# Mutating a nanobody against a Bacteroidota HEAT repeat protein

The starting design is a nanobody set against the helices and loops of a HEAT repeat domain-containing protein from Bacteroidota. All structures here are models, and every verdict on binding is a prediction drawn from them, not a measurement.

Target: MIKSDAKLKNIISVFSSGNKKLIAEAIDLLRDEQPFEGVIGLLVSLYDQTGNDDIKRAVESFMNDLKDQAVVPEVISEIRKGWKPQTISMLVSSCWQSGLNYSTHSSDLADVFIEGDYVTAVECMTVIEEFINEVSRNEKDEIIRKIEKSHFPPGSEKTALTAELISILKS

Starting nanobody: QVQLQESGGGLVQAGGSLRLSCAASGNISNFIAMGWYRQAPGKEREFVAGILNGLIAYADSVKGRFTISRDNAKNTVYLQMNSLKPEDTAVYYCAALGAVDGEGYWGQGTQVTVSS

Predicted structure:
Amino acid sequence: MIKSDAKLKNIISVFSSGNKKLIAEAIDLLRDEQPFEGVIGLLVSLYDQTGNDDIKRAVESFMNDLKDQAVVPEVISEIRKGWKPQTISMLVSSCWQSGLNYSTHSSDLADVFIEGDYVTAVECMTVIEEFINEVSRNEKDEIIRKIEKSHFPPGSEKTALTAELISILKS
Amino acid sequence: QVQLQESGGGLVQAGGSLRLSCAASGNISNFIAMGWYRQAPGKEREFVAGILNGLIAYADSVKGRFTISRDNAKNTVYLQMNSLKPEDTAVYYCAALGAVDGEGYWGQGTQVTVSS
């Protein structure tokens, strides 16, 4: 993460002006740059609050295009916040769409799988599948135990998905 | 019909202080960002200070003298202006970004005049 007070000032000035085109353009330009400290939290908060689809798509594209492995802890931190379900699912989706390596956060993804709605759980499983070969047998077994102890109600929409994830982890 | 209304402007001697307020009215949605801009005669409008989800930025010319703050419950933003200089003379505008509609809103402005 690169600290840049000048870039943060520019983003705040563009956003507070309320100019939708300039806001979307500013977000698009950030896709071509190394993320600066705090920008991810800013954009996630914007995505969670806005009803504007163009702004949402711009933030989603930014998250999907992240290239710097150093941002992974910040993305995970945002996923563990109390954002709306759509925001959480978008963030988890970015974990596999960006191609960054989240294998060191397999336990966090398992927690989000358990706690999240169906769409979020599908995204979590997709991310885990992308890095499954980098997760140790011991770690896979710990994830299985965690899922089995979660006590999903019988017939929940996640029952089949849970069985599939456990099967993947046991293979 | 969301409207922003500035207040607190006026005439003050150099070295003095003023506090600007900007209150939202109408069918109010929450705001993602709020800020202050100013336009001096013959100049382009410039950013003064802004808040975006608790993160604050200031123009270099006002840093250390001006303080922006926000009352999230009332969708109101304030600008405390200390150590005022004649070059701070301008019409000060409040602006905001609506959360739900993603639309920008601007106030009509309040005059601040700093006499030497």

Numbering runs sequentially along each chain, not by an antibody scheme.

The nanobody's framework lies along a target helix, with Tyr37 hydrogen bonding to target Ser13, Ser16 and Ser17, and Asp60 forming a salt bridge with target Lys9. In CDR2, Leu52 rests on target Ile12, Phe15 and Leu42, while Asn53 hydrogen bonds to target Ser45 and Gln49. CDR3 makes backbone hydrogen bonds with target Gly18 and Gly51.

Each mutant is built from, and compared with, the incumbent: the best design so far. Mutations are always in the nanobody.

## Ala99Glu and Val100Trp

With Ala99Glu and Val100Trp in CDR3, predicted binding is about unchanged. Both original residues hydrogen bond, backbone to backbone, with target Gly51, and neither replacement does. Glu99 still leans on target Gln49, while Trp100 only grazes the surface, so the extra bulk appears to buy little. The starting design remains the incumbent.

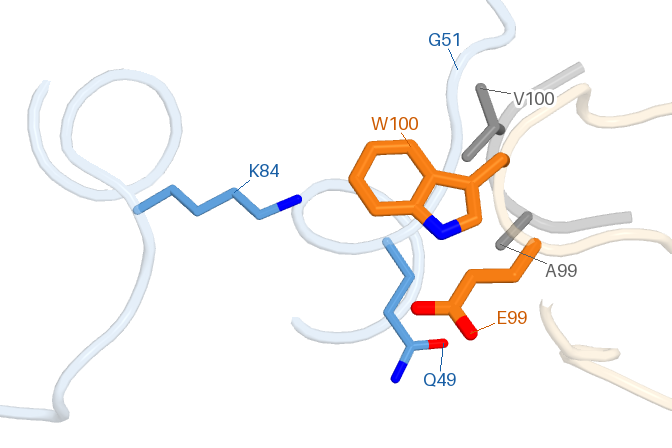
Ala99Glu and Val100Trp beside target Gln49, Gly51 and Lys84, with old side chains gray, new ones orange and target residues blue. Each close-up shows one of several predicted models, with close polar atoms joined by dashes; the description keeps to bonds found in a majority of the models.

## Gly35Pro and Leu55Phe

Gly35Pro in CDR1 and Leu55Phe in CDR2 make a far poorer predicted binder. Pro35 presses on target Ser16, which glycine only brushes, and Phe55 adds target Gly38 to leucine's contacts with Leu8 and Leu42. However, nanobody Tyr37 loses its hydrogen bond to target Ser16. Proline may crowd that spot or strain the nanobody's strand, though its effect is not isolated.

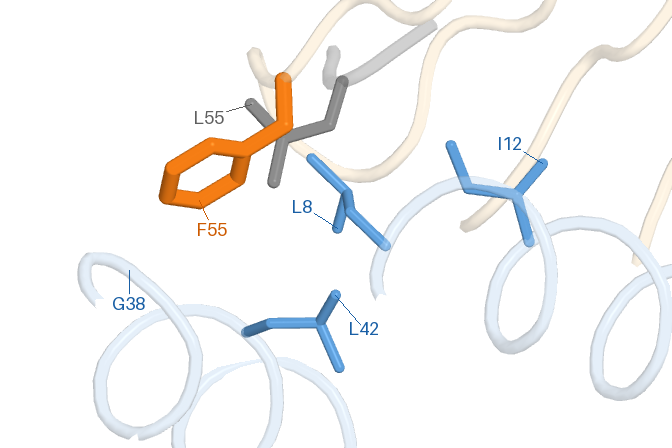
Leu55Phe among target Leu8, Ile12, Gly38 and Leu42.

## Ile56Arg and Ala57Trp

The CDR2 mutant Ile56Arg with Ala57Trp is a much poorer predicted binder. Originally, Ala57 fits against target Lys9 and Ile12, and Ile56 skims Ile12. The mutant cannot be placed with confidence, so its contacts are unknown. Tryptophan may simply be too large for the space alanine occupies.

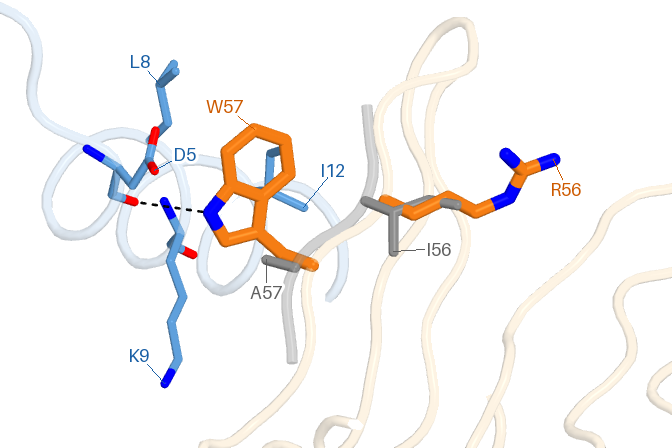
Ile56Arg and Ala57Trp near target Asp5, Leu8, Lys9 and Ile12.

## Phe31Leu and Ala57Val

Pairing Phe31Leu in CDR1 with Ala57Val in CDR2 gives a poorer predicted binder. Position 31 gives up a faint touch on target Gln49. Val57 keeps alanine's partners and also reaches target Leu8. These contacts do not explain the decline, though a branched side chain could be a tight fit against the helix.

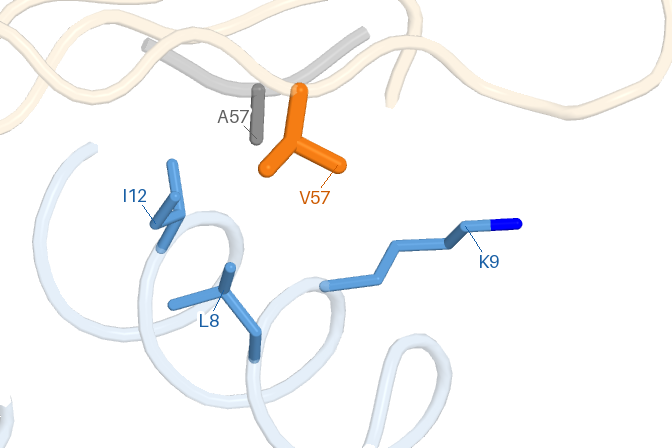
Ala57Val against target Leu8, Lys9 and Ile12.

## Asn53Ser and Gly104Asp

Asn53Ser in CDR2 and Gly104Asp in CDR3 yield a poorer predicted binder. Serine preserves the hydrogen bonds to target Ser45 and Gln49. Asp104 touches target Gly18 and Asn19 and forms a salt bridge with Lys20, but lacks glycine's backbone bond to Gly18. Nanobody Ala33 also leaves target Phe15. The new charge pair may not repay the loss of a close backbone fit.

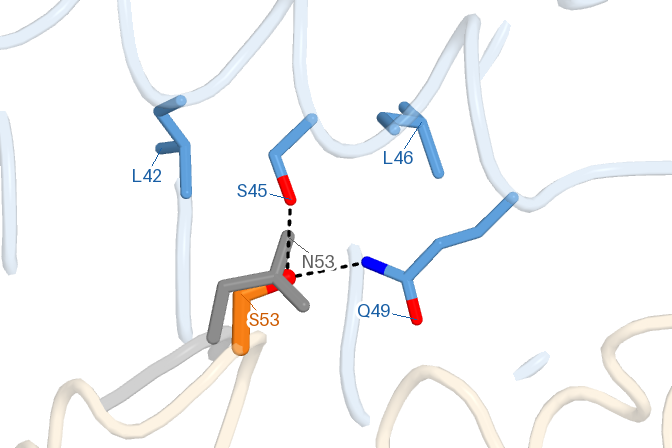
Asn53Ser beside target Leu42, Ser45, Leu46 and Gln49.

## Leu52Ile and Val100Glu

Leu52Ile in CDR2 and Val100Glu in CDR3 produce a better predicted binder. Isoleucine covers the same hydrophobic patch as leucine: target Ile12, Phe15 and Leu42. Glu100 sits only loosely by target Gln49 and Gly51, without valine's backbone bond, and nanobody Asn53 loses its hydrogen bonds. The contacts offer no clear reason for the gain. Both mutations carry forward in the new incumbent.

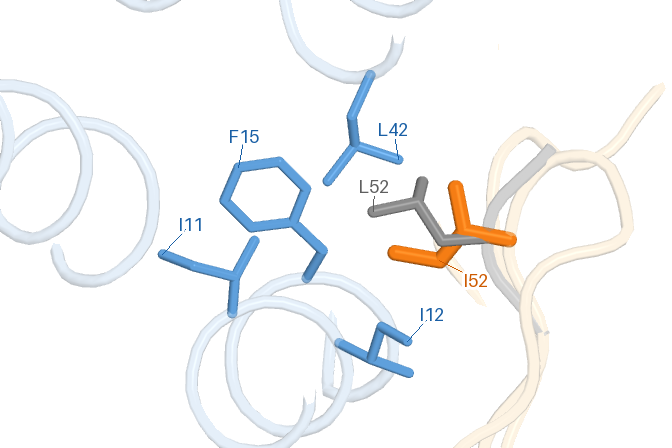
Leu52Ile beside target Ile11, Ile12, Phe15 and Leu42.

## Ala33Ser and Ile56Leu

A poorer predicted binder results from Ala33Ser in CDR1 and Ile56Leu in CDR2. Ser33 trades alanine's packing on target Ser16 for a hydrogen bond to the backbone of Phe15, and nanobody Tyr37 loses its bond to target Ser16. Position 56 stays peripheral. The added hydroxyl plausibly disturbs a snug arrangement around that target serine.

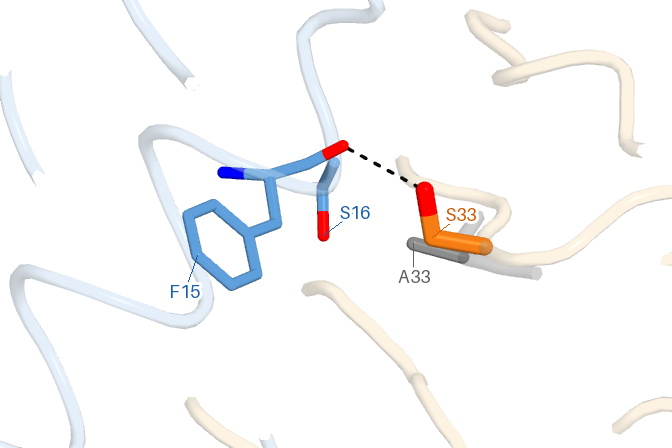
Ala33Ser next to target Phe15 and Ser16.

## Ile52Pro and Tyr58Phe

Ile52Pro with Tyr58Phe, both in CDR2, is a far poorer predicted binder. Pro52 keeps target Ile12 and Leu42 but not Phe15, while either ring at position 58 hardly reaches target Lys9. Nanobody Ala33 and Tyr37 lose, respectively, their packing and hydrogen bond with target Ser16. These wider changes suggest that proline distorts the loop's backbone.

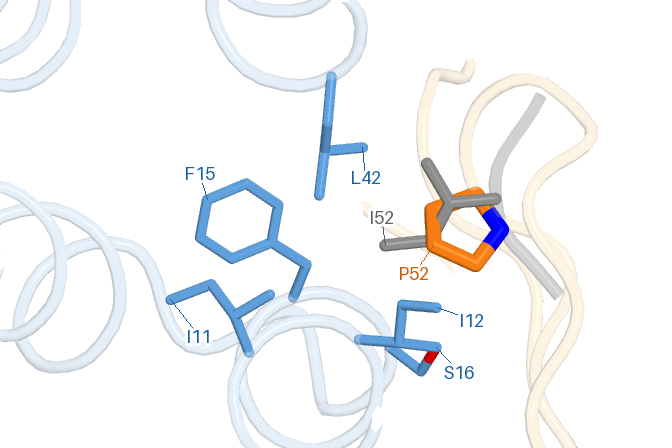
Ile52Pro with target Ile11, Ile12, Phe15, Ser16 and Leu42.

## Gly102Ser and Glu103Met

The CDR3 mutations Gly102Ser and Glu103Met make a poorer predicted binder. Where glycine has little contact, Ser102 hydrogen bonds to target Thr50 and the backbone of Gly51 and Asn52. Met103, being uncharged, gives up glutamate's salt bridge with target Lys20 and hardly engages the surface. The new polar bonds, which must compete with water, apparently fail to compensate.

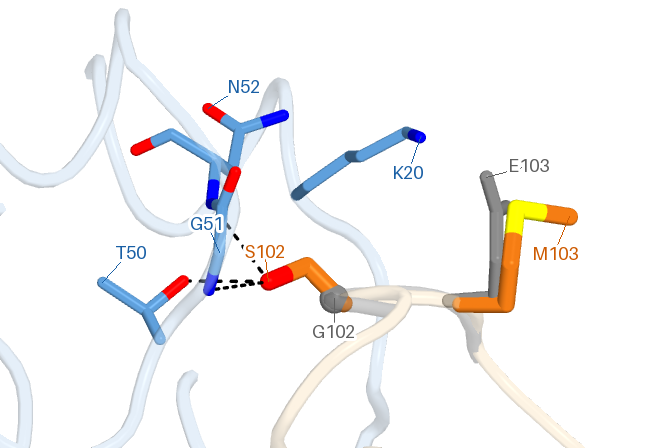
Gly102Ser and Glu103Met near target Lys20, Thr50, Gly51 and Asn52.

## Ile52Ala and Gly102Ile

Combining Ile52Ala in CDR2 with Gly102Ile in CDR3 gives a better predicted binder. Ala52 largely withdraws from the hydrophobic patch, while Ile102 settles against target Lys20, Thr50, Asn52 and Ile55, filling space that glycine leaves open.

Neighbors shift as well. Nanobody Asn53 now rests on target Leu42 and bonds to the backbone of Gly41, Ile32 moves from target Gln49 and Thr50 to Ser45, and Ala99 loses its bond to target Gly51. The gain could reflect new CDR3 packing, room for CDR2 to reseat, or both. This mutant becomes the incumbent.

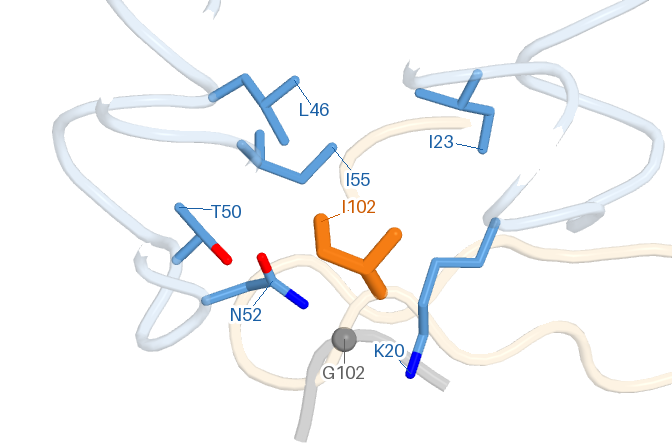
Gly102Ile among target Lys20, Ile23, Leu46, Thr50, Asn52 and Ile55.

## Gly50Asp and Asn53Tyr

Gly50Asp and Asn53Tyr in CDR2 leave a much poorer predicted binder. In the incumbent, nanobody Gly50 lies just off target Ile12, and Asn53 tucks against target Gly41 and Leu42. No reliable pose emerges for the mutant. A charge beside a hydrophobic residue and a large ring in a close space are both plausible causes.

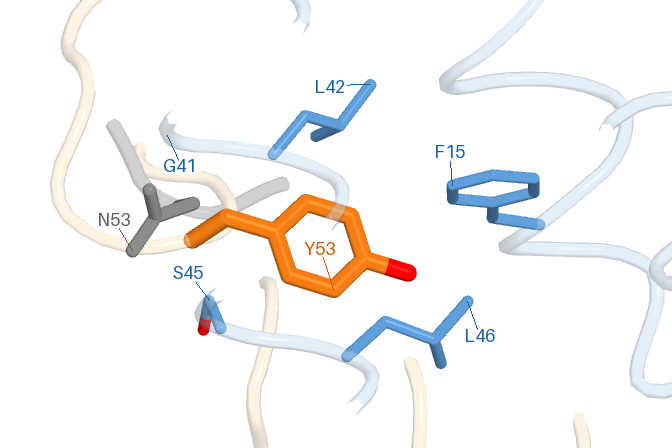
Asn53Tyr near target Phe15, Gly41, Leu42, Ser45 and Leu46.

## Asn30Arg and Glu100Val

With Asn30Arg in CDR1 and Glu100Val in CDR3, the mutant is a poorer predicted binder. Asn30 hydrogen bonds to target Gln49, whereas arginine merely lies against it. In this incumbent, the backbone of Glu100 bonds to target Thr50 and Gly51, and the restored valine keeps only Gly51. Either lost bond could matter.

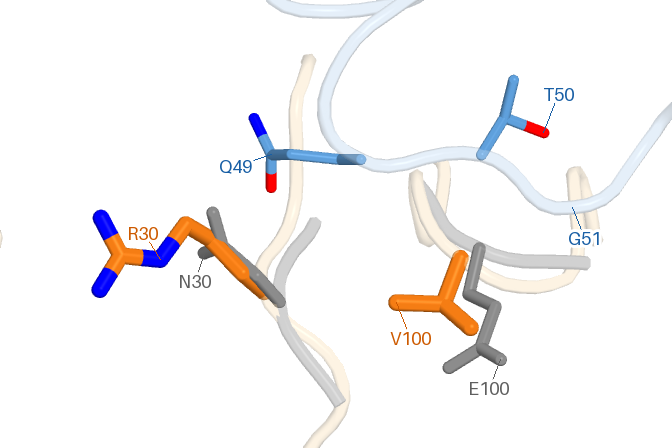
Asn30Arg and Glu100Val beside target Gln49, Thr50 and Gly51.

## Ala57Gly and Leu97Phe

Ala57Gly in CDR2 plus Leu97Phe in CDR3 is a poorer predicted binder. Without the methyl group, position 57 loses its packing on target Lys9 and Ile12, and nanobody Asp60 loses its salt bridge to that lysine. Phe97 adds target Leu46 to leucine's contacts with Phe15, Gly18 and Ile23, but nanobody Glu100 lets go of target Thr50. Alanine and leucine may already be the sizes these sites suit.

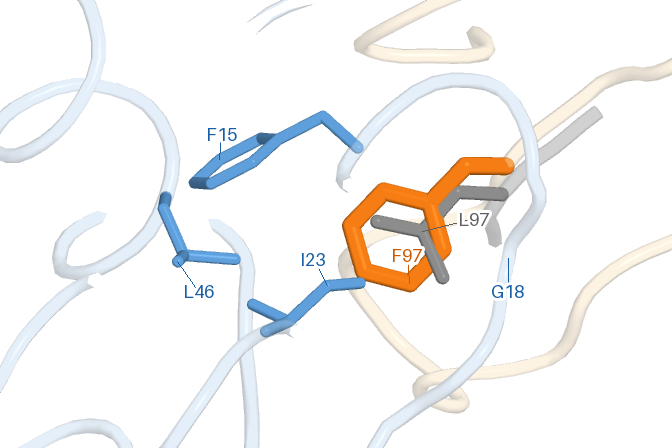
Leu97Phe among target Phe15, Gly18, Ile23 and Leu46.

## Gly98Glu and Ala99Pro

The adjacent CDR3 mutations Gly98Glu and Ala99Pro give a better predicted binder. Position 98 has no consistent target contact before or after. Pro99 keeps alanine's packing on target Gln49 and backbone bond to Thr50, while nanobody Glu103 loses its salt bridge with target Lys20. Contacts do not account for the gain, but replacing glycine and adding proline could both stiffen the loop in a suitable shape. Both mutations join the incumbent.

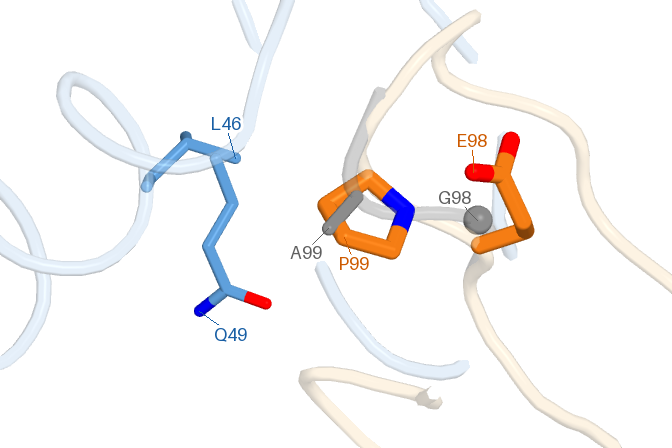
Gly98Glu and Ala99Pro near target Leu46 and Gln49.

## Leu97Phe and Pro99Val

Leu97Phe together with Pro99Val in CDR3 makes a far poorer predicted binder. Both positions keep their target partners, yet nanobody Tyr37 loses its hold on target Ser17, and Glu100 its bond to target Thr50. That Thr50 bond also disappears in the earlier Phe97 mutant, suggesting that the ring displaces the loop. Losing proline's rigidity may add to the cost.

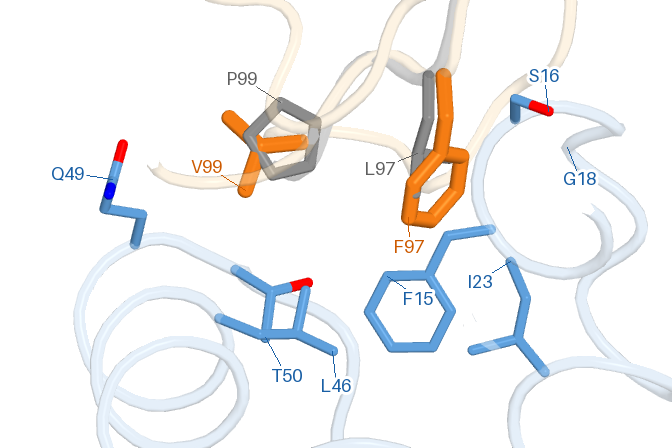
Leu97Phe and Pro99Val with target Phe15, Ser16, Gly18, Ile23, Leu46, Gln49 and Thr50.

## Ile102Tyr and Gly104Ile

A much poorer predicted binder comes from Ile102Tyr and Gly104Ile in CDR3. Tyr102 keeps target Lys20 and Ile55, leaves Asn52, and reaches Ile23, Leu46 and Thr50. Ile104 presses on target Ser17, which glycine only skims. Elsewhere, nanobody Ile32, Ala33 and Tyr37 lose contacts with target Ser45, Ser16 and Ser13, respectively, as though the added bulk levers the nanobody out of position.

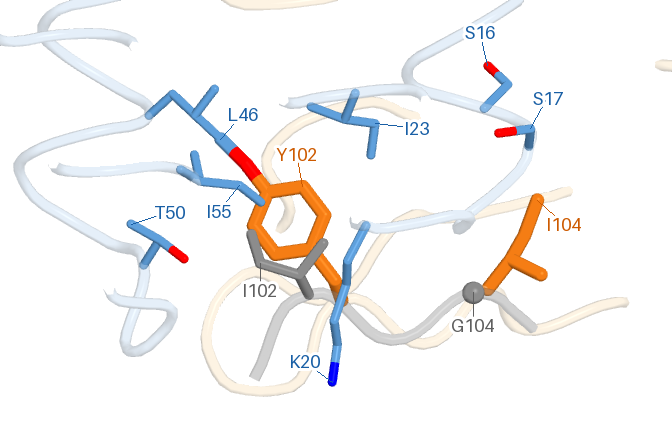
Ile102Tyr and Gly104Ile with target Ser16, Ser17, Lys20, Ile23, Leu46, Thr50 and Ile55.

## The final design

The best design overall is the incumbent formed by Gly98Glu and Ala99Pro. Relative to the start, it carries Leu52Ala, Gly98Glu, Ala99Pro, Val100Glu and Gly102Ile. It is a far better predicted binder, with a confidently modeled interface.

Final nanobody: QVQLQESGGGLVQAGGSLRLSCAASGNISNFIAMGWYRQAPGKEREFVAGIANGLIAYADSVKGRFTISRDNAKNTVYLQMNSLKPEDTAVYYCAALEPEDIEGYWGQGTQVTVSS

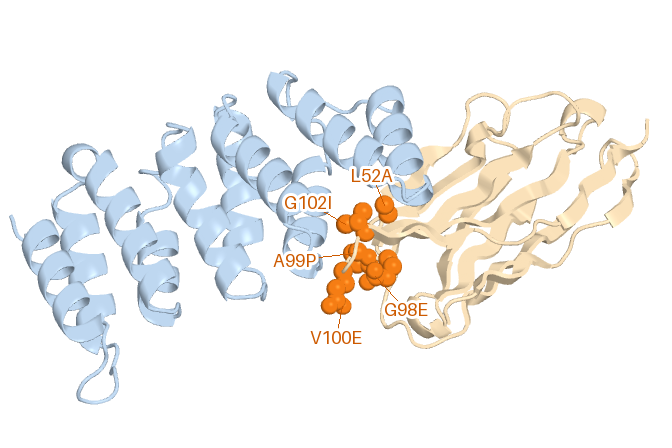
The final complex, with the target pale blue, the nanobody pale orange and side chains that differ from the start as orange spheres.

## What this target wants

Because the mutations come in pairs, preferences at single positions are inferences.

The predictions favor an undisturbed fit along the target helix from Asp5 to Ser17. On the nanobody, Tyr37 and Trp106 supply aromatic packing and hydrogen bonds at the serine-rich end, Phe47 covers the middle, and Asp60 and Lys63 complement target Lys9 and Asp5. Small nanobody residues suit this close approach: alanine at 33, 52 and 57, and glycine at 35, 50 and 104.

Around the target's hydrophobic residues, the models favor aliphatic side chains: nanobody Ile32 on Leu42 and Leu46, Leu55 on Leu8, Leu97 on Phe15 and Ile23, and Ile102 between Lys20 and Ile55. Compact amides at nanobody 30 and 53 bond to target Gln49 and Gly41. CDR3 fares best with Glu98, Pro99 and Glu100, meeting target Thr50 and Gly51 through its backbone.

The predictions argue against aromatic rings at nanobody 53, 55, 57, 97 and 102, proline at 35 or 52, and added side chains at 50 or 104. They also discourage gaining a local contact at the expense of Tyr37's hydrogen bonds to the target's serines.